# Shaping a minibinder against PhoB

The target was PhoB, the bacterial transcriptional regulator of the phosphate regulon. The site was a largely helical surface with an adjoining loop, where hydrophobic side chains lay beside acidic ones. All structures and binding outcomes here were computed, not measured.

Target sequence: MSNDKVLIVEDEKPISELIGFHLESQNYITKFAYDGETALESVESWLPDLVVLDWMLPNVSGIEVLKRIRRKDASKNIPVIMLTAKGQEDDKVRGFELGVDDYILKPFLPSELLARVKALLRRSKKRENDDNLIFQDIEIDLTSRRAKRQGRKLNLGPTEFNLLKFFIENKGRVFSRQQLLDNVWLNDAYVEPRTVDVHIRRLRKELNLSGGKDFIRTVRSAGYSIDTEL

Starting binder: SRLSEEQVKRVLDLYFEFEASGDTEASRELREALLRVAMEGLRLYRSGGSVDELLDFIRRELEAIKDPEAARIFRRYVAEFERAAEETR

Predicted structure:
């Protein structure tokens, strides 16, 4: 039975309470933050297993909260779902580049939120494994869920870690966006195919910060792979 | 009798269903009324309140709605809950 902790960051208190009730009915433990500063304090002190984060917050924006969560080792791997408004397509791309794991467009049904929370928490737990994986100069420690390239720690969110792991386990194979959704997002019905592109971009950027070869290959009209061919 | 978890979830879902419907006419007054009903349901549930207390609150919210079209839509949203609650009394 899940006792997973969910932090709800939403400045409208009534909405936070309604969301919290639905999560609690599924045996999640909930805590509320009504602004970005309180959210950061709660992340640090309470260490939630997942954060539901409104993009629009007073004072410290949801994007700034996300950036700070991703900077600290203790919280950088916590899954984050952003609540967004219709028409914020450019903000979605920027959010994924900064480490958002998923988005929910407002207005939403509680069933949609519950499904995405469950899916992200399942993926986080499925990452438990004892073996190390090695591909060229990239090393994944499956036990600690850390990745390095040439000794440099990679700053990967949970989804990027799983994506890298999947590629290394299947090196040389080309996967379409749908195949990546099926295998890395585990058939989550609420994830758009374009989400794959943004996570690939984030993974590629982090892998290549130190100037090594770009092992992530885009195959025009077919998808993505990890291999040694240019 | 005391509000059940299922009765509270149903009342909360009325708000979310309204928001998701895209129904915009008279929507601000109706939105606020449904939100107040949801919050009162939750408050009563946590305090051990009765379904009759929630039904009374819903009745007062309906009476407070100024726009006749909003009142008619509000009545439509709460009707199933009211009927189900009366059957379990």
């Amino acid at each position: 039975m899940s006792n997973d902790k969910v932090l709800i960051v939403e400045d409208e208190k009534p909405i936070s309470e309604l969301i919290g009730f639905h999560l609690e009915s599924q045996n999640y433990i909930t805590k509320f933050a009504y602004d970005g500063e309180t959210a950061l304090e709660s992340v640090e002190s309470w260490l939630p297993d997942l954060v539901v984060l409104d993009w629009m917050l007073p004072n410290v924006s949801g994007i700034e909260v996300l950036k700070r969560i991703r900077r600290k080792d203790a919280s950088k791997n916590i899954p984050v779902i952003m609540l967004t408004a219709k028409g914020q397509e450019d903000d979605k791309v920027r959010g994924f580049e900064l480490g958002v794991d998923d988005y929910i467009l407002k207005p939403f049904l509680p069933s949609e939120l519950l499904a995405r929370v469950k899916a992200l928490l399942r993926r986080s737990k499925k990452r438990e494994n004892d073996d190390n994986l090695i591909f060229q100069d990239i090393e994944i420690d499956l036990t600690s869920r850390r990745a390095k390239r040439q000794g440099r720690k990679l700053n990967l969110g949970p989804t990027e870690f799983n994506l890298l792991k999947f590629f290394i386990e299947n090196k040389g194979r080309v996967f379409s966006r749908q195949q990546l959704l099926d295998n890395v997002w585990l058939n989550d019905a609420y994830v758009e195919p374009r989400t794959v592109d943004v996570h690939i971009r984030r993974l590629r950027k982090e892998l290549n910060l130190s100037g090594g070869k770009d092992f992530i290959r885009t195959v025009r009209s077919a998808g993505y792979s990890i291999d040694t061919e240019l | 009798s005391r509000l059940s978890e299922e009765q509270v979830k149903r009342v909360l879902d009325l708000y979310f269903e309204f928001e998701a419907s895209g129904d915009t006419e008279a929507s601000r007054e109706l939105r606020e009324a449904l939100l107040r009903v949801a919050m009162e349901g939750l408050r009563l549930y946590r305090s051990g309140g009765s379904v009759d207390e929630l039904l009374d609150f819903i009745r007062r919210e309906l009476e407070a709605i100024k726009d006749p079209e909003a009142a008619r839509i509000f009545r439509r949203y709460v009707a199933e809950f009211e009927r189900a609650a009366e059957e379990t009394r």

The 89-residue binder used its first two helices to cover the target's helix from Pro14 to Ser25 and the neighbouring stretch from Pro107 to Pro110. Every edit below was to the binder, and the contact partners named belong to the target.

## Design 1

Helix 1 received glutamine in place of Glu5, which touched the target's Phe21, and isoleucine in place of Asp13, which hydrogen-bonded to His22. The predicted call was weaker binding than the starting design.

Gln5 added a contact with Ser25, but Ile13 only grazed His22. Losing the hydrogen bond may have outweighed the extra contact.

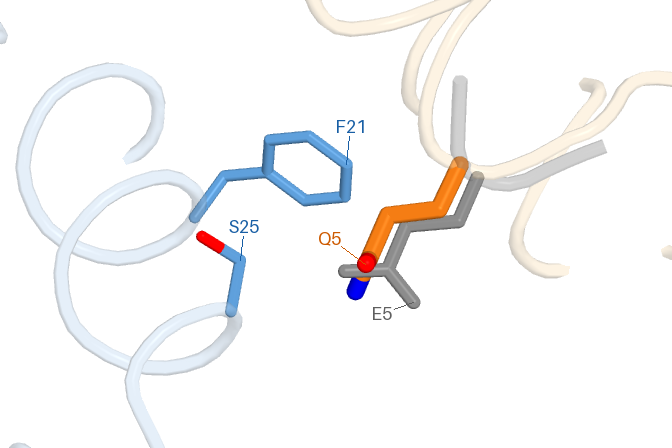
Glutamine (orange) in place of Glu5 (gray), with the target's Phe21 and Ser25 (blue). Here and below, any dashes link polar atoms that lie close in one sampled model; some don't hold up in repeat predictions, and the text doesn't count them.

## Design 2

This design put isoleucine in place of Ala20, next to the target's Leu109, and glutamine in place of Tyr45, which rested on Phe21. Predicted affinity was similar to that of the starting design, which was kept.

Ile20 spread across Pro107, Phe108 and Leu109, while Gln45 nearly lost Phe21. A gain at the loop may have cancelled a loss at the helix.

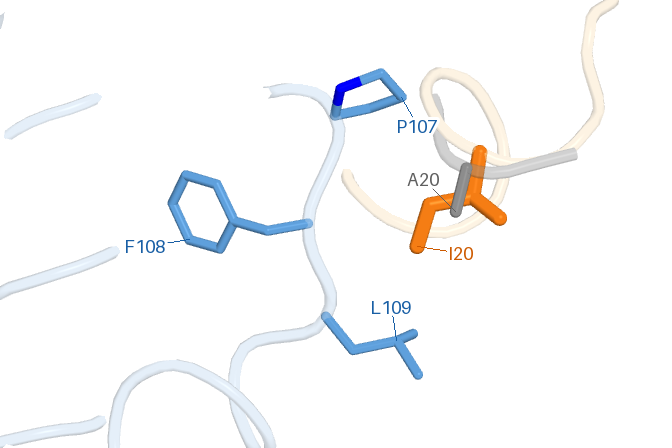
Isoleucine in place of Ala20, with the target's Pro107, Phe108 and Leu109.

## Design 3

Glutamine in place of Glu5, beside the target's Phe21, came with histidine in place of Tyr15, which lay against Ile15 and Leu18. Set against the start, modelled binding was inferior.

Both new residues kept the same partners, so the contacts did not explain the drop. Smaller, more polar histidine may have covered that hydrophobic patch less well.

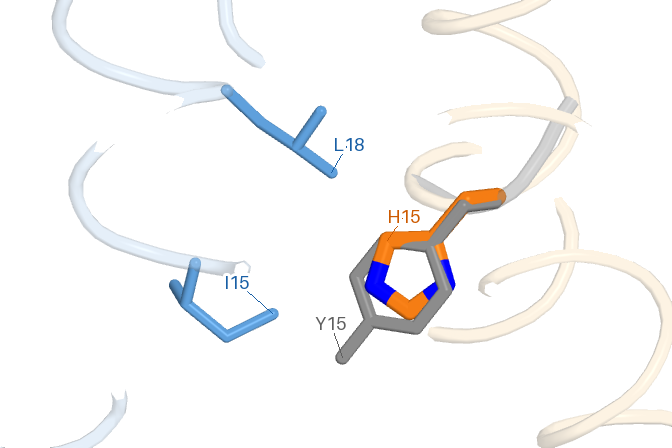
Histidine in place of Tyr15, with the target's Ile15 and Leu18.

## Design 4

Next came glutamate in place of Val8, which touched the target's Phe21, and arginine in place of Tyr15, over Ile15 and Leu18. Binding-wise, the variant was predicted to be severely impaired.

No reliable bound arrangement emerged. Both edits put charges against hydrophobic surface, where shedding their water would probably be costly.

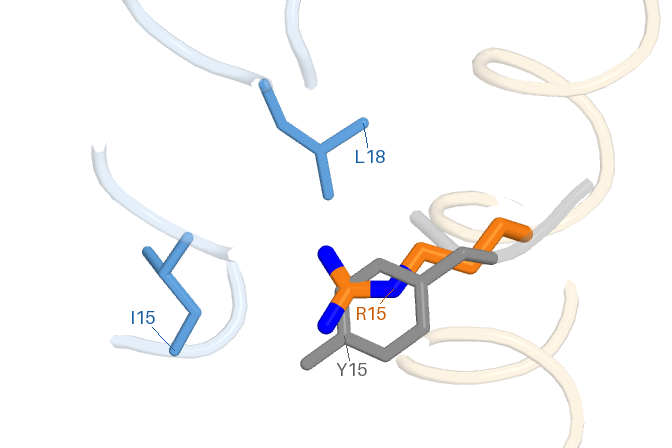
Arginine in place of Tyr15, with the target's Ile15 and Leu18.

## Design 5

The edits were valine in place of Leu12, which contacted the target's Leu18, Phe21 and His22, and arginine in place of Met39, which lay along Pro14, Glu17 and Leu18. The pair amounted to a predicted upgrade and became the best design so far.

Val12 kept Leu18 and Phe21. On helix 2, Arg39 kept Pro14 and formed a salt bridge with the target's Glu17, while the binder's Arg46 gained one with Glu24. Either charge pairing or the fit of the smaller valine could have helped.

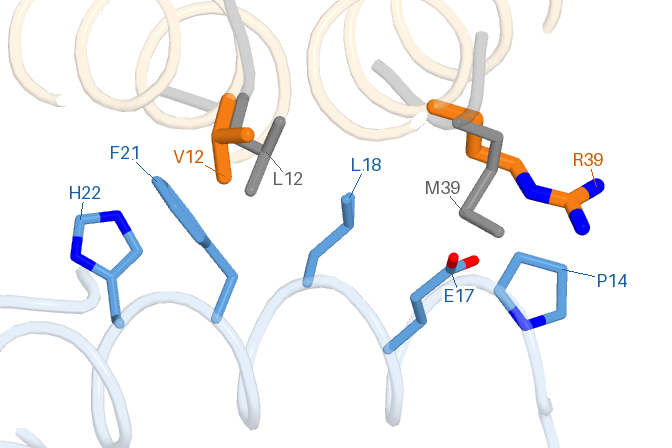
Valine in place of Leu12 and arginine in place of Met39, with the target's Pro14, Glu17, Leu18, Phe21 and His22.

## Design 6

Design 5 was given phenylalanine in place of Tyr15, which touched the target's Ile15, and leucine in place of Phe16, which met Leu18 and Pro110. Were the binder to adopt both, the expected result would be a large loss of binding.

Those contacts survived, and Phe15 added Leu18, leaving the loss unexplained. The tyrosine hydroxyl or the broad ring at position 16 may have mattered.

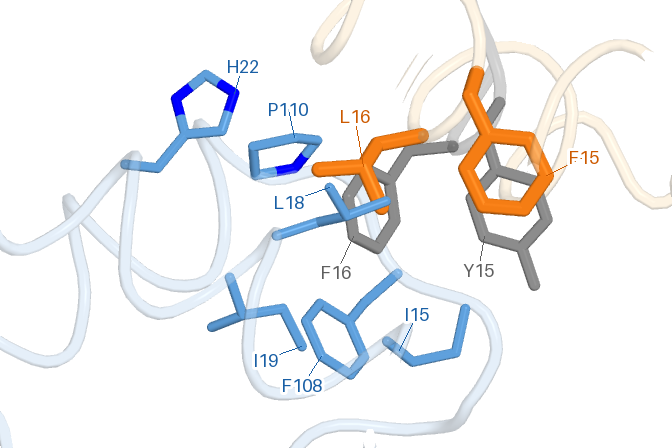
Leucine in place of Phe16 and phenylalanine in place of Tyr15, with target residues including Ile15, Leu18 and Pro110.

## Design 7

Asparagine went in place of Glu5, beside the target's Phe21, and valine in place of Asp13, the hydrogen-bond partner of His22. The prediction was sharply reduced binding relative to Design 5.

Asn5 still reached Phe21, but Val13 hardly met His22. As in Design 1, a nonpolar side chain could not supply the hydrogen bond, which plausibly contributed.

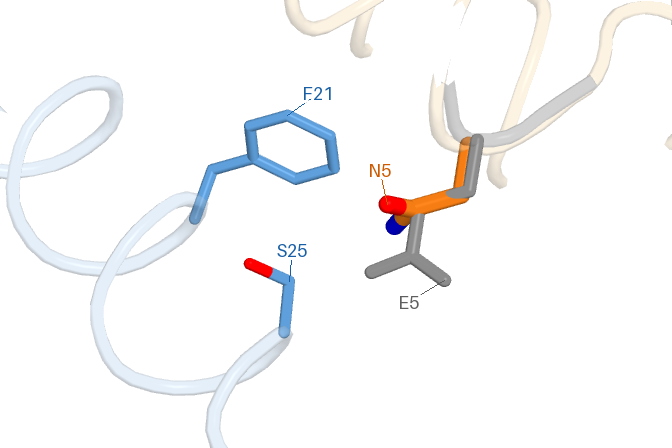
Asparagine in place of Glu5, with the target's Phe21 and Ser25.

## Design 8

Alanine in place of Val8, against the target's Phe21, was paired with methionine in place of Arg39, which touched Pro14 and bridged to Glu17. Computed affinity was about level with Design 5, which stayed the best design so far.

Ala8 retained Phe21, and Met39 again lay along Pro14, Glu17 and Leu18. Hydrophobic contact apparently could stand in for the salt bridge, although the alanine might have masked a difference.

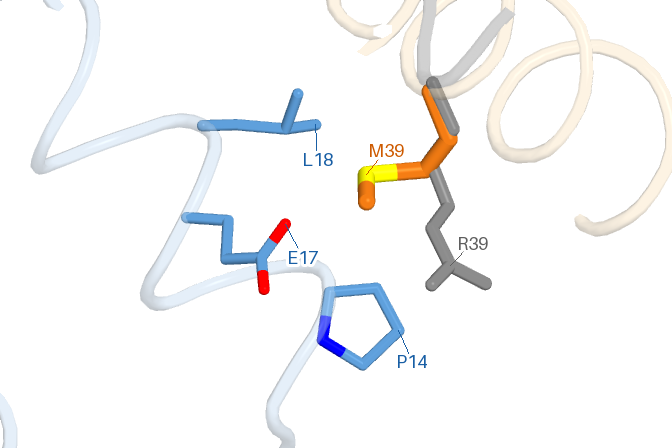
Methionine in place of Arg39, with the target's Pro14, Glu17 and Leu18.

## Design 9

This design used threonine in place of Glu19, which skimmed the target's Pro107, and methionine in place of Ala38, which sat against Leu18. Compared with Design 5, its predicted binding was far inferior.

The binder could not be placed with confidence. Methionine may have been too large for the space alanine occupied, though the threonine could also have hurt.

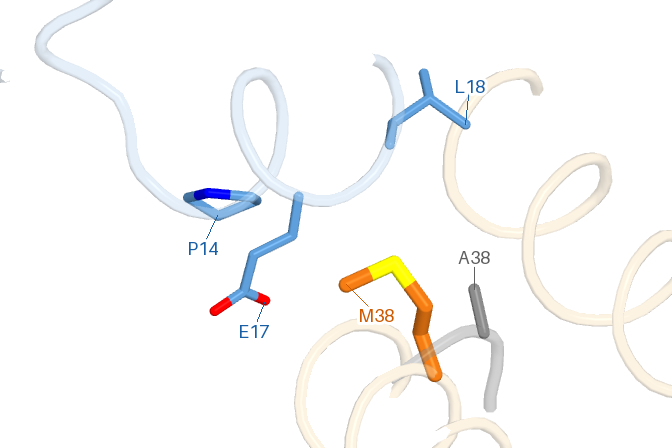
Methionine in place of Ala38, with the target's Pro14, Glu17 and Leu18.

## Design 10

Glutamate went in place of Asp13, hydrogen-bonded to the target's His22, and leucine in place of Arg31, by now only brushing Glu12. Modelled binding was impaired relative to Design 5.

Glu13 lost the hydrogen bond, and Leu31 found no lasting partner. The binder's Val12 traded Phe21 for His22, and its Glu19 settled against Pro107. Since glutamate preserved the charge, side-chain length may have mattered at position 13.

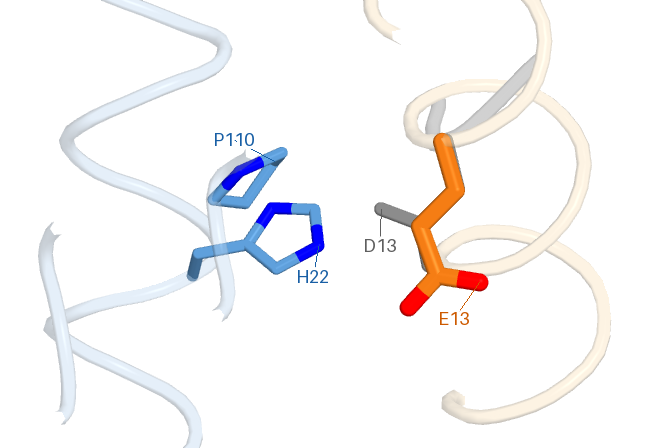
Glutamate in place of Asp13, with the target's His22 and Pro110.

## Design 11

Helix 2 took phenylalanine in place of Leu35, which covered the target's Pro14 and Ile15, and lysine in place of Arg39, which met Pro14 and paired with Glu17. Together they were a steep predicted downgrade from Design 5.

Phe35 added Leu18, while Lys39 kept Pro14 without the salt bridge. His22 gained contact with the binder's Val12 and lost it with Lys9. The bulkier ring may have shifted the helices, with the missing bridge possibly adding to the cost.

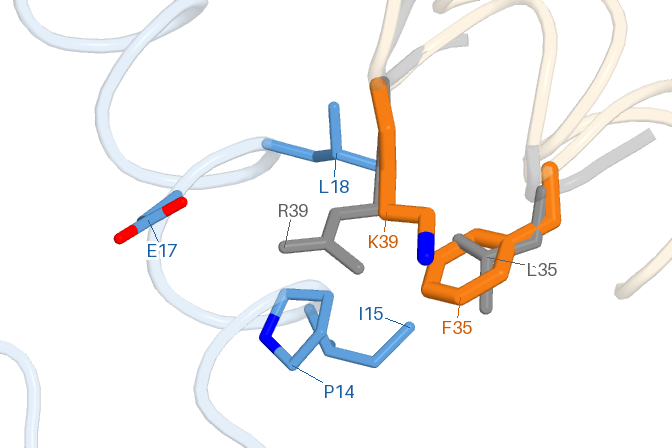
Phenylalanine in place of Leu35 and lysine in place of Arg39, with the target's Pro14, Ile15, Glu17 and Leu18.

## Design 12

Helix 1 took leucine in place of Lys9, which touched the target's Phe21 and His22 and hydrogen-bonded to Ser25, and valine in place of Ala20, beside Leu109. With both on board, the expected result was better binding than Design 5, making this the best design so far.

Leu9 lay against Phe21, His22 and Ser25, and Val20 spanned Pro107, Phe108 and Leu109. The binder's Phe16 gained Ile19, though its Val12 lost Phe21. Broader hydrophobic coverage probably helped, but neither edit was tested alone.

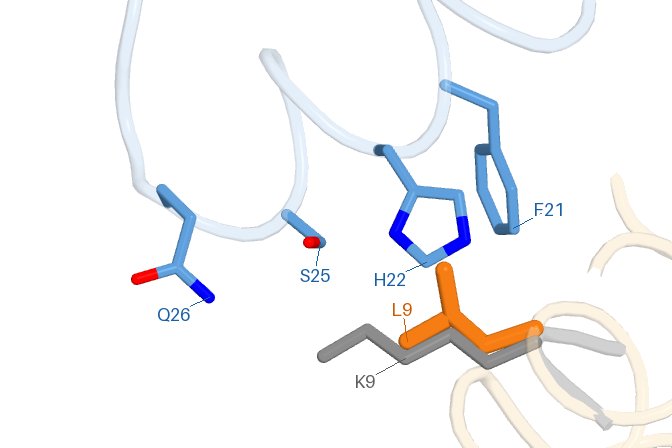
Leucine in place of Lys9, with the target's Phe21, His22, Ser25 and Gln26.

## Design 13

Design 12 received phenylalanine in place of Val8, against the target's Phe21, and leucine in place of the binder's own Glu17, which grazed Leu109. The predicted call was much weaker binding.

No dependable complex was obtained. Position 8 had accepted alanine, so a large ring crowding Phe21 was one plausible cause.

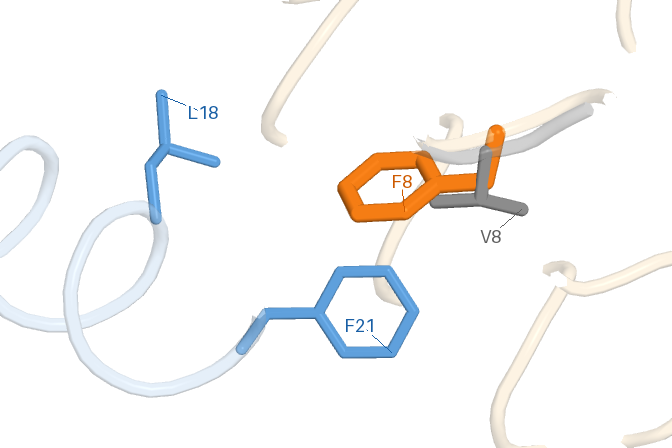
Phenylalanine in place of Val8, overlaid on the earlier design's pose, with the target's Leu18 and Phe21.

## Design 14

Glutamine in place of Glu19, at the fringe of the target's Pro107, accompanied phenylalanine in place of Tyr77, a helix 4 residue without a stable target partner. Predicted affinity was lower than for Design 12.

Neither position changed its contacts, but the binder's Phe16 lost Ile19. The effect may have been indirect, perhaps through the binder's internal packing.

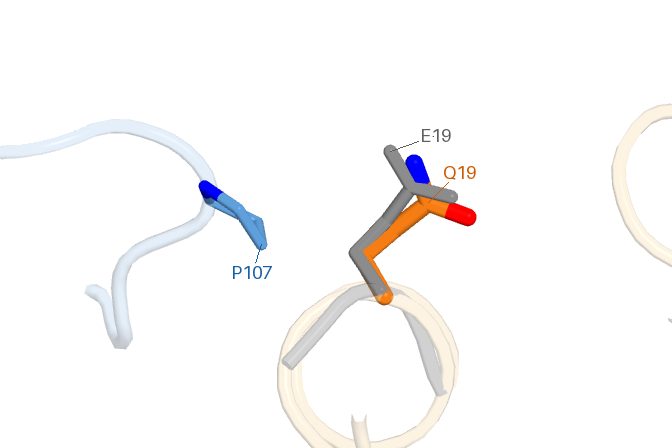
Glutamine in place of Glu19, with the target's Pro107.

## Design 15

Lysine went in place of the binder's Glu17, just within reach of the target's Leu109, and arginine in place of Tyr45, which leaned on Phe21. Set against Design 12, computed binding was inferior.

Lys17 remained peripheral, and Arg45 made no consistent contact. The binder's Tyr15 gained Leu18, but its Arg46 lost the bridge to Glu24. Giving up that bridge and the aromatic contact likely contributed.

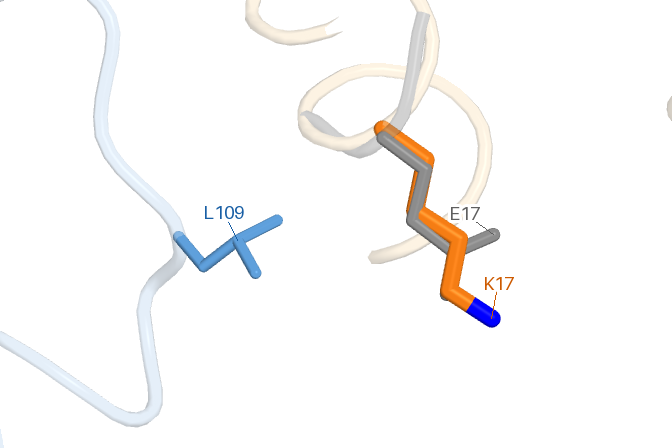
Lysine in place of the binder's Glu17, with the target's Leu109.

## Design 16

The edits were glutamate in place of Leu9, which covered the target's Phe21, His22 and Ser25, and leucine in place of Val12, against Leu18. In binding terms, the variant was predicted to be greatly impaired relative to Design 12.

Its position on the target was uncertain. Because the starting design had accommodated Leu12, a negative charge beside Phe21, on an already acidic helix, seemed the likelier cause.

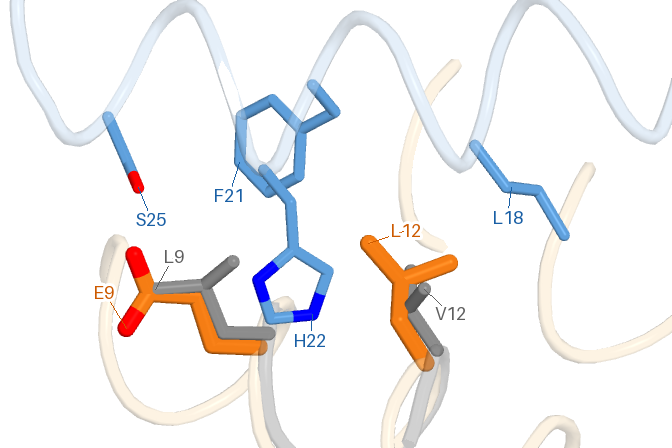
Glutamate in place of Leu9 and leucine in place of Val12, overlaid on the earlier design's pose, with the target's Leu18, Phe21, His22 and Ser25.

## What PhoB wanted from a binder

Design 12 was the overall best, carrying Leu9, Val12, Val20 and Arg39. It had a confidently modelled interface and far better predicted binding than the start.

Final sequence: SRLSEEQVLRVVDLYFEFEVSGDTEASRELREALLRVAREGLRLYRSGGSVDELLDFIRRELEAIKDPEAARIFRRYVAEFERAAEETR

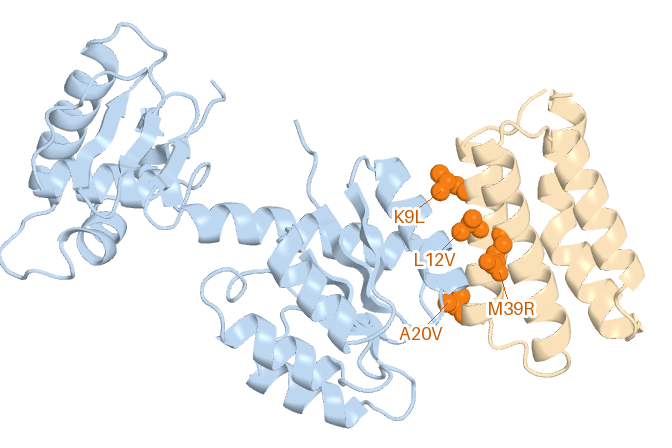
The final complex, with the target pale blue, the binder pale orange and side chains that differ from the start as orange spheres.

The predictions favored a hydrophobic face with closely matched side-chain sizes. The binder's Val8, Leu9, Leu42 and Tyr45 gathered around the target's Phe21, with Glu5 at the edge. Small Val12 and Ala38 met Leu18, while aromatic Tyr15 and Phe16 joined Leu35 over Ile15. Val20 extended that face to the loop from Pro107 to Leu109.

Among polar contacts, the predictions favored aspartate at binder position 13 for the target's His22, and arginines at 39 and 46 for its Glu17 and Glu24, although methionine also appeared workable at 39.

Because edits came in pairs, the warnings are inferences. The predictions argued against charge at binder positions 8, 15 and 45, an acid at 9, extra bulk at 8, 35 and 38, and replacing Asp13, Tyr15 or Phe16 even with similar residues.